Reshaping a minibinder against a cyanobacterial DUF2262 protein

The target is a DUF2262 domain-containing protein from Cyanophyceae, possibly just one domain of it.

Target sequence: MWFWEKESVEYEVFKKYEPALLTIGVNFADAEVQDALEGCSLDLEDALRSAIEYALWLSEHEKEIFPNALLIRALQDNWKPKAWRDEYLEREMFSSPGQRWWNAAEKMWGRDVRNQLVVDVFFDGAGEFIKFSNGKEIRVKTAWVWGWERLLEYASPISVYR

Starting binder sequence: SILDYAPYIISFIKDMPDVEELEARVSEDDNRLELFVRYRGRRYRIEVVLVGDRIEVYIDGELVASRSVSEGLFSSNNVNVLFRRYVKRKQ

Computed backbone of the complex, before any changes:
Amino acid sequence: MWFWEKESVEYEVFKKYEPALLTIGVNFADAEVQDALEGCSLDLEDALRSAIEYALWLSEHEKEIFPNALLIRALQDNWKPKAWRDEYLEREMFSSPGQRWWNAAEKMWGRDVRNQLVVDVFFDGAGEFIKFSNGKEIRVKTAWVWGWERLLEYASPISVYR
Amino acid sequence: SILDYAPYIISFIKDMPDVEELEARVSEDDNRLELFVRYRGRRYRIEVVLVGDRIEVYIDGELVASRSVSEGLFSSNNVNVLFRRYVKRKQ
């Protein structure tokens, strides 16, 4: 998959930061991104941390992020992070759509109703899914598009009258 | 497919302070996302359109950005930035 050996130091470093970089929109299929990663001769981890730290700053200052250009510059210029904390990776802007959906469901339905209706939010290799207690499943990306009223009906037990 | 971007865009807009209502619609060809947003008591329509390798963002029919996704010039975070700039400009 990548030009690093699996379980090499570089591969382990990359995999730690890859989810955050994907979430902000880095296109790892881009040749220029791949060349910058392969050609990074100094501390790869510093460059990745710096890119993420700067993306946080841009978001906090309501500035646009240009993800590939940001990452390429960090790698080519060997950026150093200013005040890195691992907790940055847990910031909301790096949460997956599934994690964001789980939190939004609490806000929309309340914790008790969400916990009653939702069995799991999971990744199956093809994407993120929600499994409901009524046995139904839905892709996270579909759930976001349907809206909360339709989704609540889908997730609820079938009413039986008479 | 716009569906690769929609969950990020929708969730970022929904998390903005003062977003009071949000409805999303996706076109049948999965290339156009429409958001109907009530923000600080006013209604707005945001359209995010995937045309080839580009994403175009319209707010109330005005094109506010066009960005290449194949070159990684787009982030889902940018839609709420573009929206806030649009709202400030109209005040």

Every structure and binding verdict here comes from computation, not experiment.

We begin by changing the binder's alanine 6 to glutamate, phenylalanine 74 to asparagine and arginine 85 to phenylalanine. Predicted binding is much weaker than at the start. Arg85, in the binder's second helix, formed a salt bridge with target Glu64, which phenylalanine cannot do, while Ala6 and Phe74 only grazed the target. The variant cannot be placed reliably, so its new contacts are unknown. We keep the starting design.

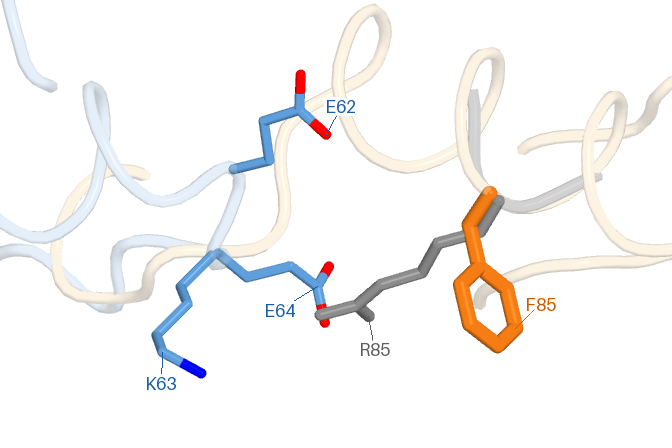
Arginine 85 to phenylalanine, overlaid on the earlier pose, with the old side chain gray, the new one orange and target Glu62, Lys63 and Glu64 blue. These views use one predicted model apiece and draw its polar contacts as dashes; only those that persist from model to model count as bonds in the text.

Step two takes alanine 24 to valine and glutamate 71 to lysine. Predicted affinity increases. On the binder's first strand, Ala24 hardly reached target Val145, whereas the larger valine rests against it, a natural hydrophobic pairing. Loop residue 71 keeps its backbone hydrogen bond to target Asn68 despite the charge reversal. Better packing may explain the gain, though neither substitution is tested alone. Both carry forward into the best design so far.

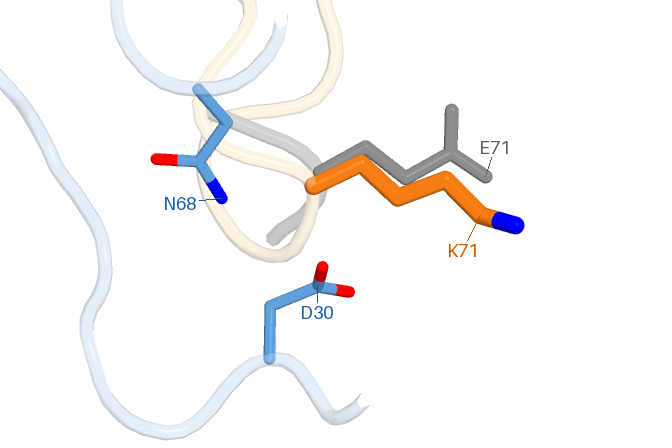
Glutamate 71 to lysine, with target Asp30 and Asn68.

Next we change proline 7 to valine, serine 11 to glutamine and valine 81 to glutamate. This scores far below the best design so far and is dropped. In the binder's first helix, Pro7 nestled against target Pro97, Lys141 and Trp144, and Ser11 hydrogen-bonded to target Arg100. Val81 lay against target Glu62 and Lys63, an acidic neighborhood that might repel glutamate. Without a dependable pose, that remains conjecture.

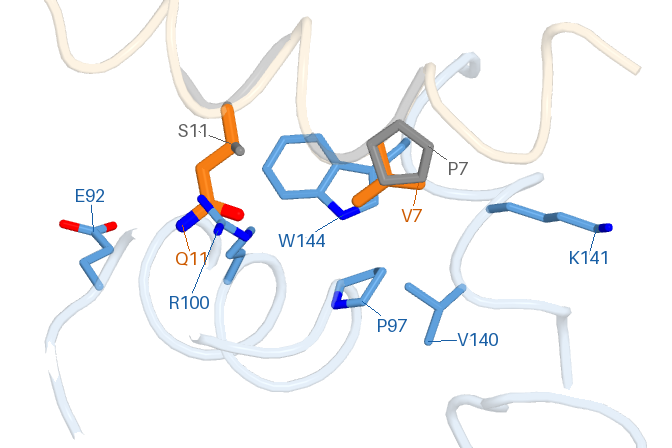
Proline 7 to valine and serine 11 to glutamine, overlaid on the earlier pose near target Pro97, Arg100, Lys141 and Trp144.

In step four, serine 75 goes to alanine and valine 81 to proline. The modelled interaction gets much weaker, and we keep neither. Ser75, in the loop before the binder's second helix, hydrogen-bonded to the backbone of target Ile24. Alanine lacks the hydroxyl for that, and proline tends to disrupt helices. Either could matter, but the variant's position on the target is uncertain.

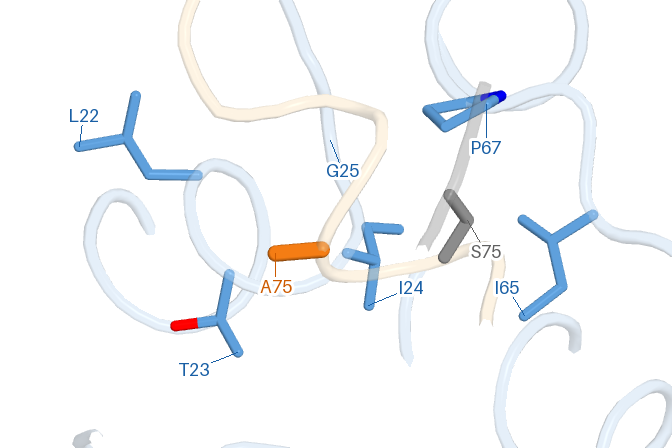
Serine 75 to alanine, overlaid on the earlier pose near target Ile24, Ile65 and Pro67.

Now take proline 7 to leucine, phenylalanine 12 to tyrosine and phenylalanine 74 to methionine. The variant is predicted to bind far worse and is set aside. Leucine may fit poorly into the compact proline's place beside target Trp144, and tyrosine adds a hydroxyl to a ring that lay against target Met93 and Arg100. No trustworthy pose emerges to distinguish these possibilities.

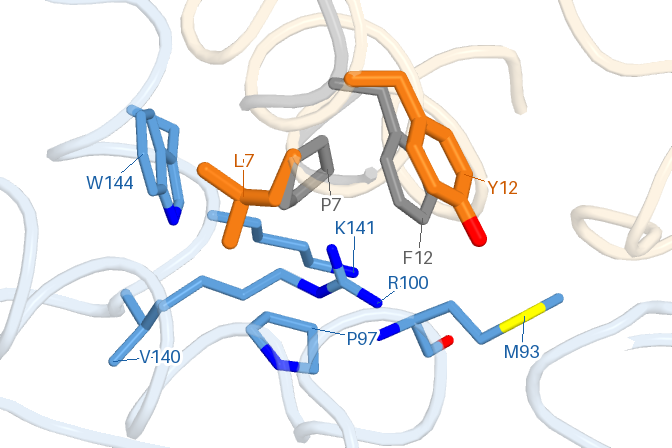
Proline 7 to leucine and phenylalanine 12 to tyrosine, overlaid on the earlier pose near target Met93, Pro97, Arg100 and Trp144.

Step six changes serine 75 to aspartate, asparagine 78 to phenylalanine and leucine 82 to phenylalanine. Predicted affinity decreases sharply, so we move on without them. Binder Ser75 and Asn78 hydrogen-bonded to the target backbone at Ile24 and Ile65, respectively. Aspartate brings a charge into largely hydrophobic surroundings, and phenylalanine has no polar group to offer. These are plausible costs, though the modelled placement is unreliable.

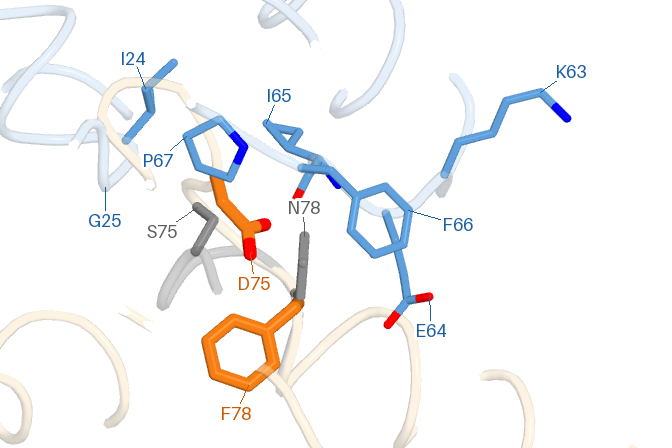
Serine 75 to aspartate and asparagine 78 to phenylalanine, overlaid on the earlier pose near target Ile24, Glu64 and Ile65.

Then come serine 75 to tyrosine and valine 81 to tyrosine. Predicted binding is far weaker, and both are discarded. Binder Tyr75 touches target Ile24, Ile65 and Pro67 but lacks serine's hydrogen bond. Tyr81 trades target Glu62 and Lys63 for Glu64, and binder Arg85 loses its salt bridge. The rings may be too bulky for this close approach.

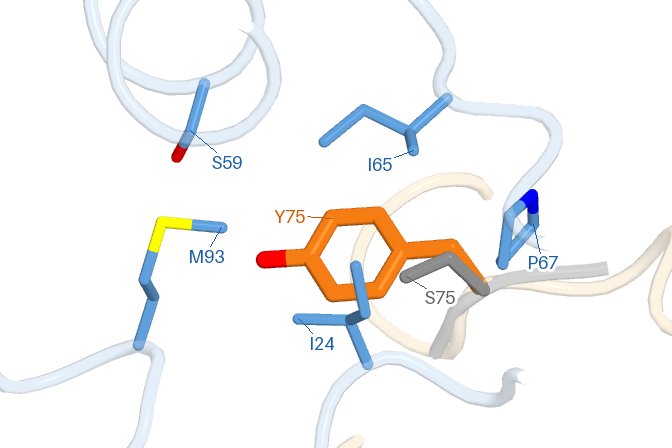
Serine 75 to tyrosine, with target Ile24, Ile65 and Pro67.

In step eight we change tyrosine 8 to histidine, asparagine 78 to tyrosine and arginine 85 to lysine. The result scores well below the best design so far, which stands. Binder His8 gains a hydrogen bond to the backbone of target Ser95 but loses contact with Arg100. Tyr78 gives up the hydrogen bond to target Ile65, and the shorter Lys85 makes no salt bridge to target Glu64. Preserving a charge need not preserve its pairing.

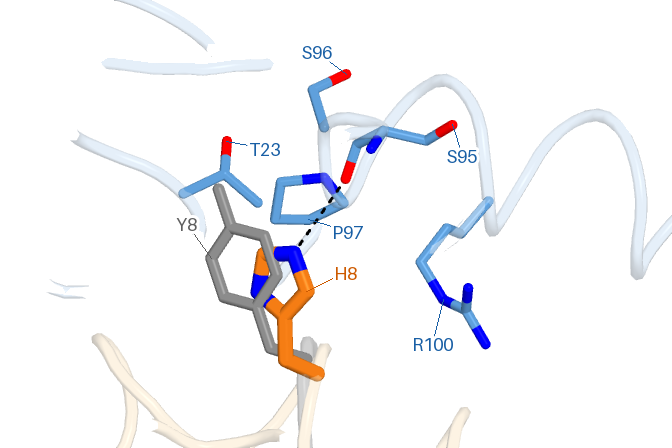
Tyrosine 8 to histidine, with target Thr23, Ser95, Pro97 and Arg100.

Step nine takes serine 11 to tryptophan, arginine 67 to tryptophan and serine 70 to glutamate. The modelled interaction weakens greatly, and none is retained. Binder Trp11 reaches target Glu92, Met93 and Arg100, but serine's hydrogen bond and its contact with target Trp144 disappear. On the fifth strand, Trp67 only brushes target Glu64 and Phe66, where arginine had a salt bridge and close packing. Residue 70 keeps its backbone bond to target Asn27, so suspicion falls mainly on the tryptophans.

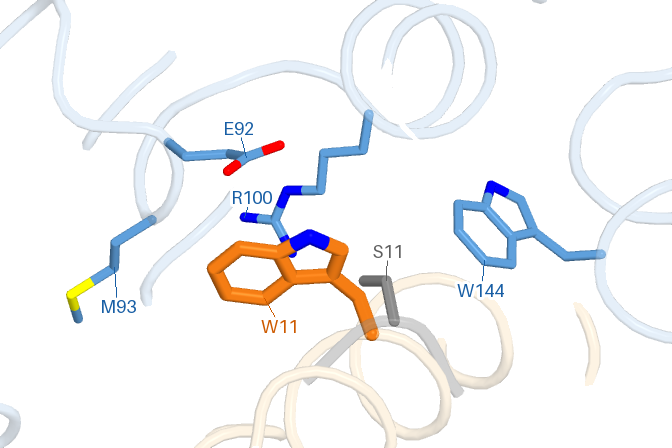
Serine 11 to tryptophan, with target Glu92, Met93, Arg100 and Trp144.

Next are lysine 14 to methionine, arginine 40 to lysine and arginine 84 to lysine. This design is predicted to bind much worse and is dropped. Met14, in the binder's first helix, extends lysine's contact with target Met108 to Ala104 and Trp148. Residue 40 has no stable target contact either way. Lys84, however, loses arginine's salt bridge and packing with target Glu62, a possible reason for the decline.

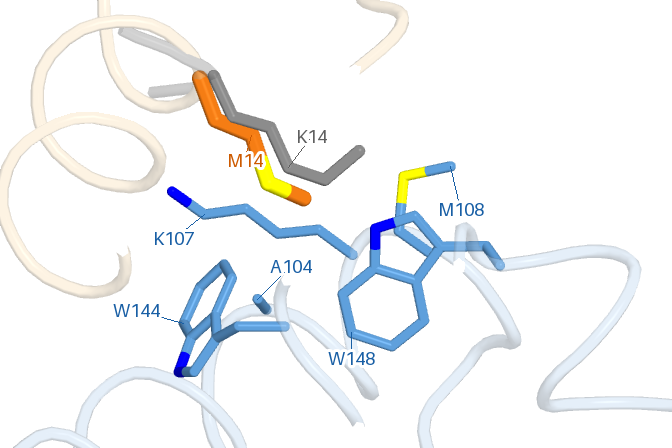
Lysine 14 to methionine, with the old binder overlaid on the new pose near target Ala104, Met108 and Trp148.

Step eleven changes leucine 3 to asparagine, proline 7 to leucine and isoleucine 10 to arginine. Predicted affinity falls steeply, leaving the best design so far in place. Binder Pro7 and Ile10 both leaned on target Trp144, and Leu3 skimmed target Lys141 and Val145. Adding polar and charged groups probably suits this patch poorly, although there is no credible pose to inspect.

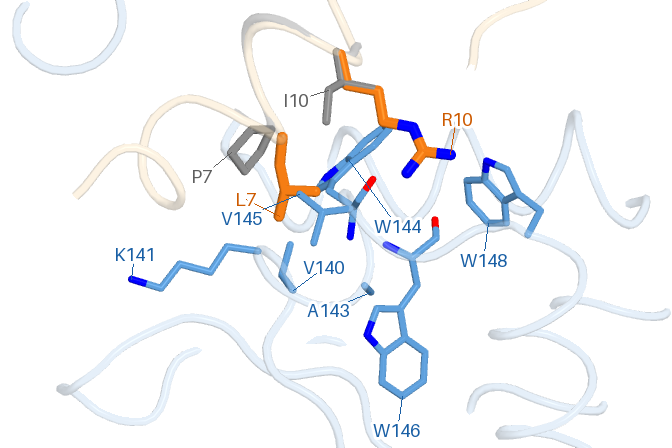
Proline 7 to leucine and isoleucine 10 to arginine, overlaid on the earlier pose near target Lys141, Trp144 and Val145.

We turn to isoleucine 10 to threonine, aspartate 15 to isoleucine and valine 81 to isoleucine. Predicted binding is much weaker, and we keep none. Binder Ile81 preserves valine's contacts, but the smaller Thr10 lets go of target Trp144, as does binder Ser11. Ile15 removes a like-charge encounter with target Glu92, along with a salt bridge to target Lys107. Uncovering the tryptophan is a likely cost.

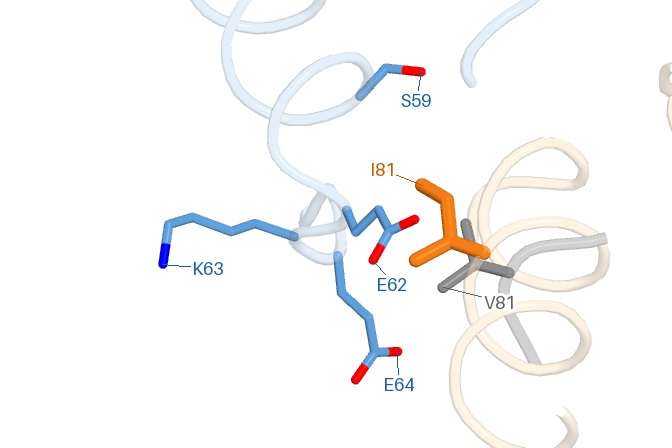
Valine 81 to isoleucine, with target Glu62, Lys63 and Glu64.

Step thirteen takes phenylalanine 12 to tryptophan and leucine 82 to lysine. The pair scores far below the best design so far and is discarded. Binder Trp12 keeps target Met93 but loses Arg100. Lys82 forms a salt bridge with target Glu64 while binder Arg85 loses its own, so the new bridge seems merely to replace the old. The contacts do not clearly explain so large a drop.

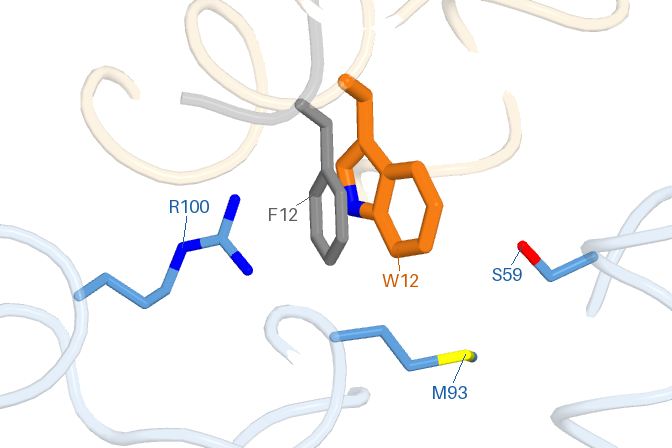
Phenylalanine 12 to tryptophan, with target Met93 and Arg100.

Now we change valine 24 to methionine, serine 70 to asparagine and arginine 84 to tyrosine. The modelled interaction is far weaker, so these go no further. Methionine may be too long for valine's place against target Val145, and tyrosine cannot reproduce the salt bridge to target Glu62. Ser70 bonded through its backbone, which asparagine could in principle do too. The pose is too uncertain to say more.

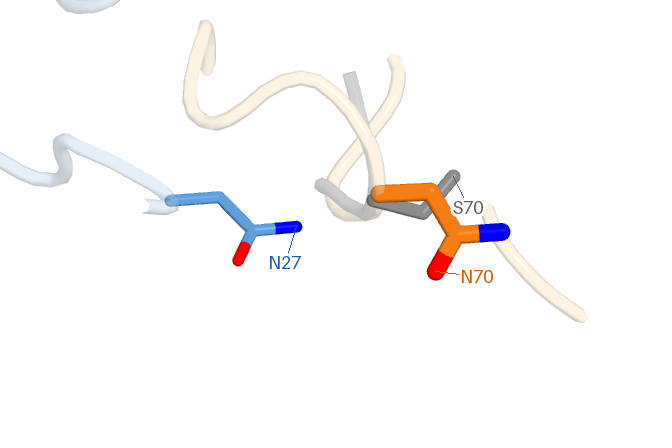
Serine 70 to asparagine, overlaid on the earlier pose near target Asn27.

Step fifteen changes lysine 14 to methionine, arginine 67 to tyrosine and serine 70 to alanine. Predicted binding is stronger. Binder Met14 rests against target Ala104 and Met108, nonpolar partners that suit it. Tyr67 exchanges the salt bridge to target Glu64 for a hydrogen bond and stays against Phe66. Ala70 keeps the backbone bond to target Asn27, and binder Val69 adds its own, while binder Phe12 loses its contacts. Met14 also appeared in step ten, so it guarantees nothing by itself. The credit belongs to the combination, now the best design so far.

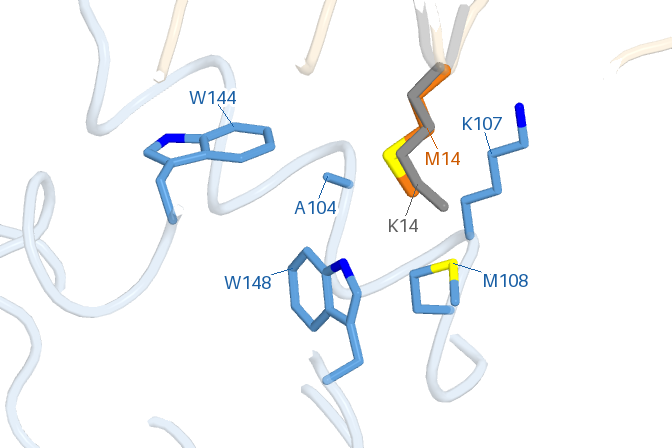
Lysine 14 to methionine, with target Ala104, Lys107 and Met108.

From there we take leucine 3 to aspartate, tyrosine 8 to phenylalanine and serine 75 to glutamine. Predicted affinity decreases greatly, and all are dropped. Binder Asp3 gives up leucine's contact with target Val145, and Phe8 no longer reaches target Arg100. Gln75, though polar, misses the hydrogen bond to target Ile24, suggesting that serine's short reach matters.

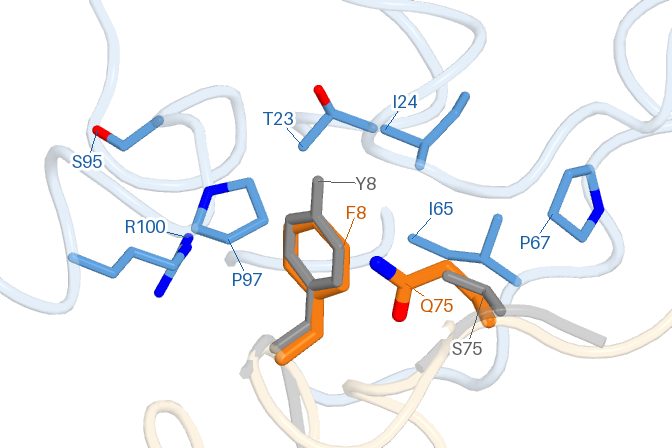
Tyrosine 8 to phenylalanine and serine 75 to glutamine, with target Thr23, Ile24, Ile65, Pro67, Pro97 and Arg100.

Step seventeen changes leucine 73 to phenylalanine, asparagine 78 to histidine and arginine 84 to lysine. The variant is predicted to bind far worse and is not kept. Yet binder Phe73 grazes the target just as leucine did, His78 keeps the hydrogen bond to target Ile65, and Lys84 this time retains the salt bridge to target Glu62. Nearby, binder Tyr67 parts from target Phe66, and binder Asn77 loses its hydrogen bond to target Ser59. The cause may be indirect and remains unclear.

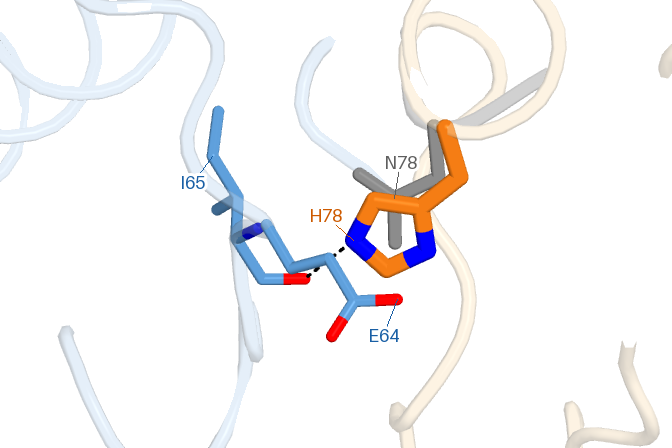
Asparagine 78 to histidine, with target Glu64 and Ile65.

The best design overall comes from step fifteen, carrying Met14, Val24, Tyr67, Ala70 and Lys71. It has a confidently modelled interface and is predicted to bind far better than the start.

Final binder sequence: SILDYAPYIISFIMDMPDVEELEVRVSEDDNRLELFVRYRGRRYRIEVVLVGDRIEVYIDGELVASYSVAKGLFSSNNVNVLFRRYVKRKQ

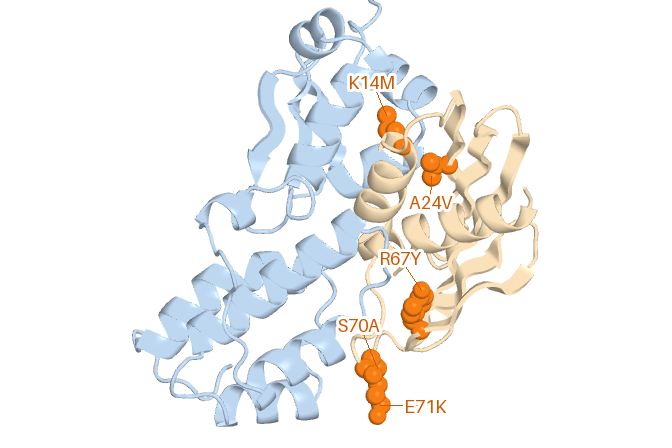
The whole final complex, with the target pale blue, the binder pale orange and side chains that differ from the start as orange spheres.

So what does this target want? Because substitutions came in groups, the lessons for individual positions are inferences. Around target Trp144 and Val145, the predictions favor nonpolar binder residues: Leu3, Pro7, Ile10, Val24 and Val26. Nearby, they favor Tyr8 and a small Ser11 against target Arg100, and accommodate Met14 beside target Ala104 and Met108.

Along the target's stretch from Ser59 to Asn68, they favor compact hydrogen-bonding side chains at binder positions 75, 77 and 78, valine at 81, and arginines at 84 and 85 for target Glu62 and Glu64. Binder Tyr67 offers both a hydroxyl for target Glu64 and a ring for Phe66. Binder residues 69 to 72 hold target Asn27 and Asn68 through their backbone, so side-chain identity may matter less there.

The predictions argue against replacing binder Pro7 or Ser75, putting bulky rings at 11, 78 or 81, making 3 or 10 polar, and assuming that lysine can stand in for arginine at 84 or 85.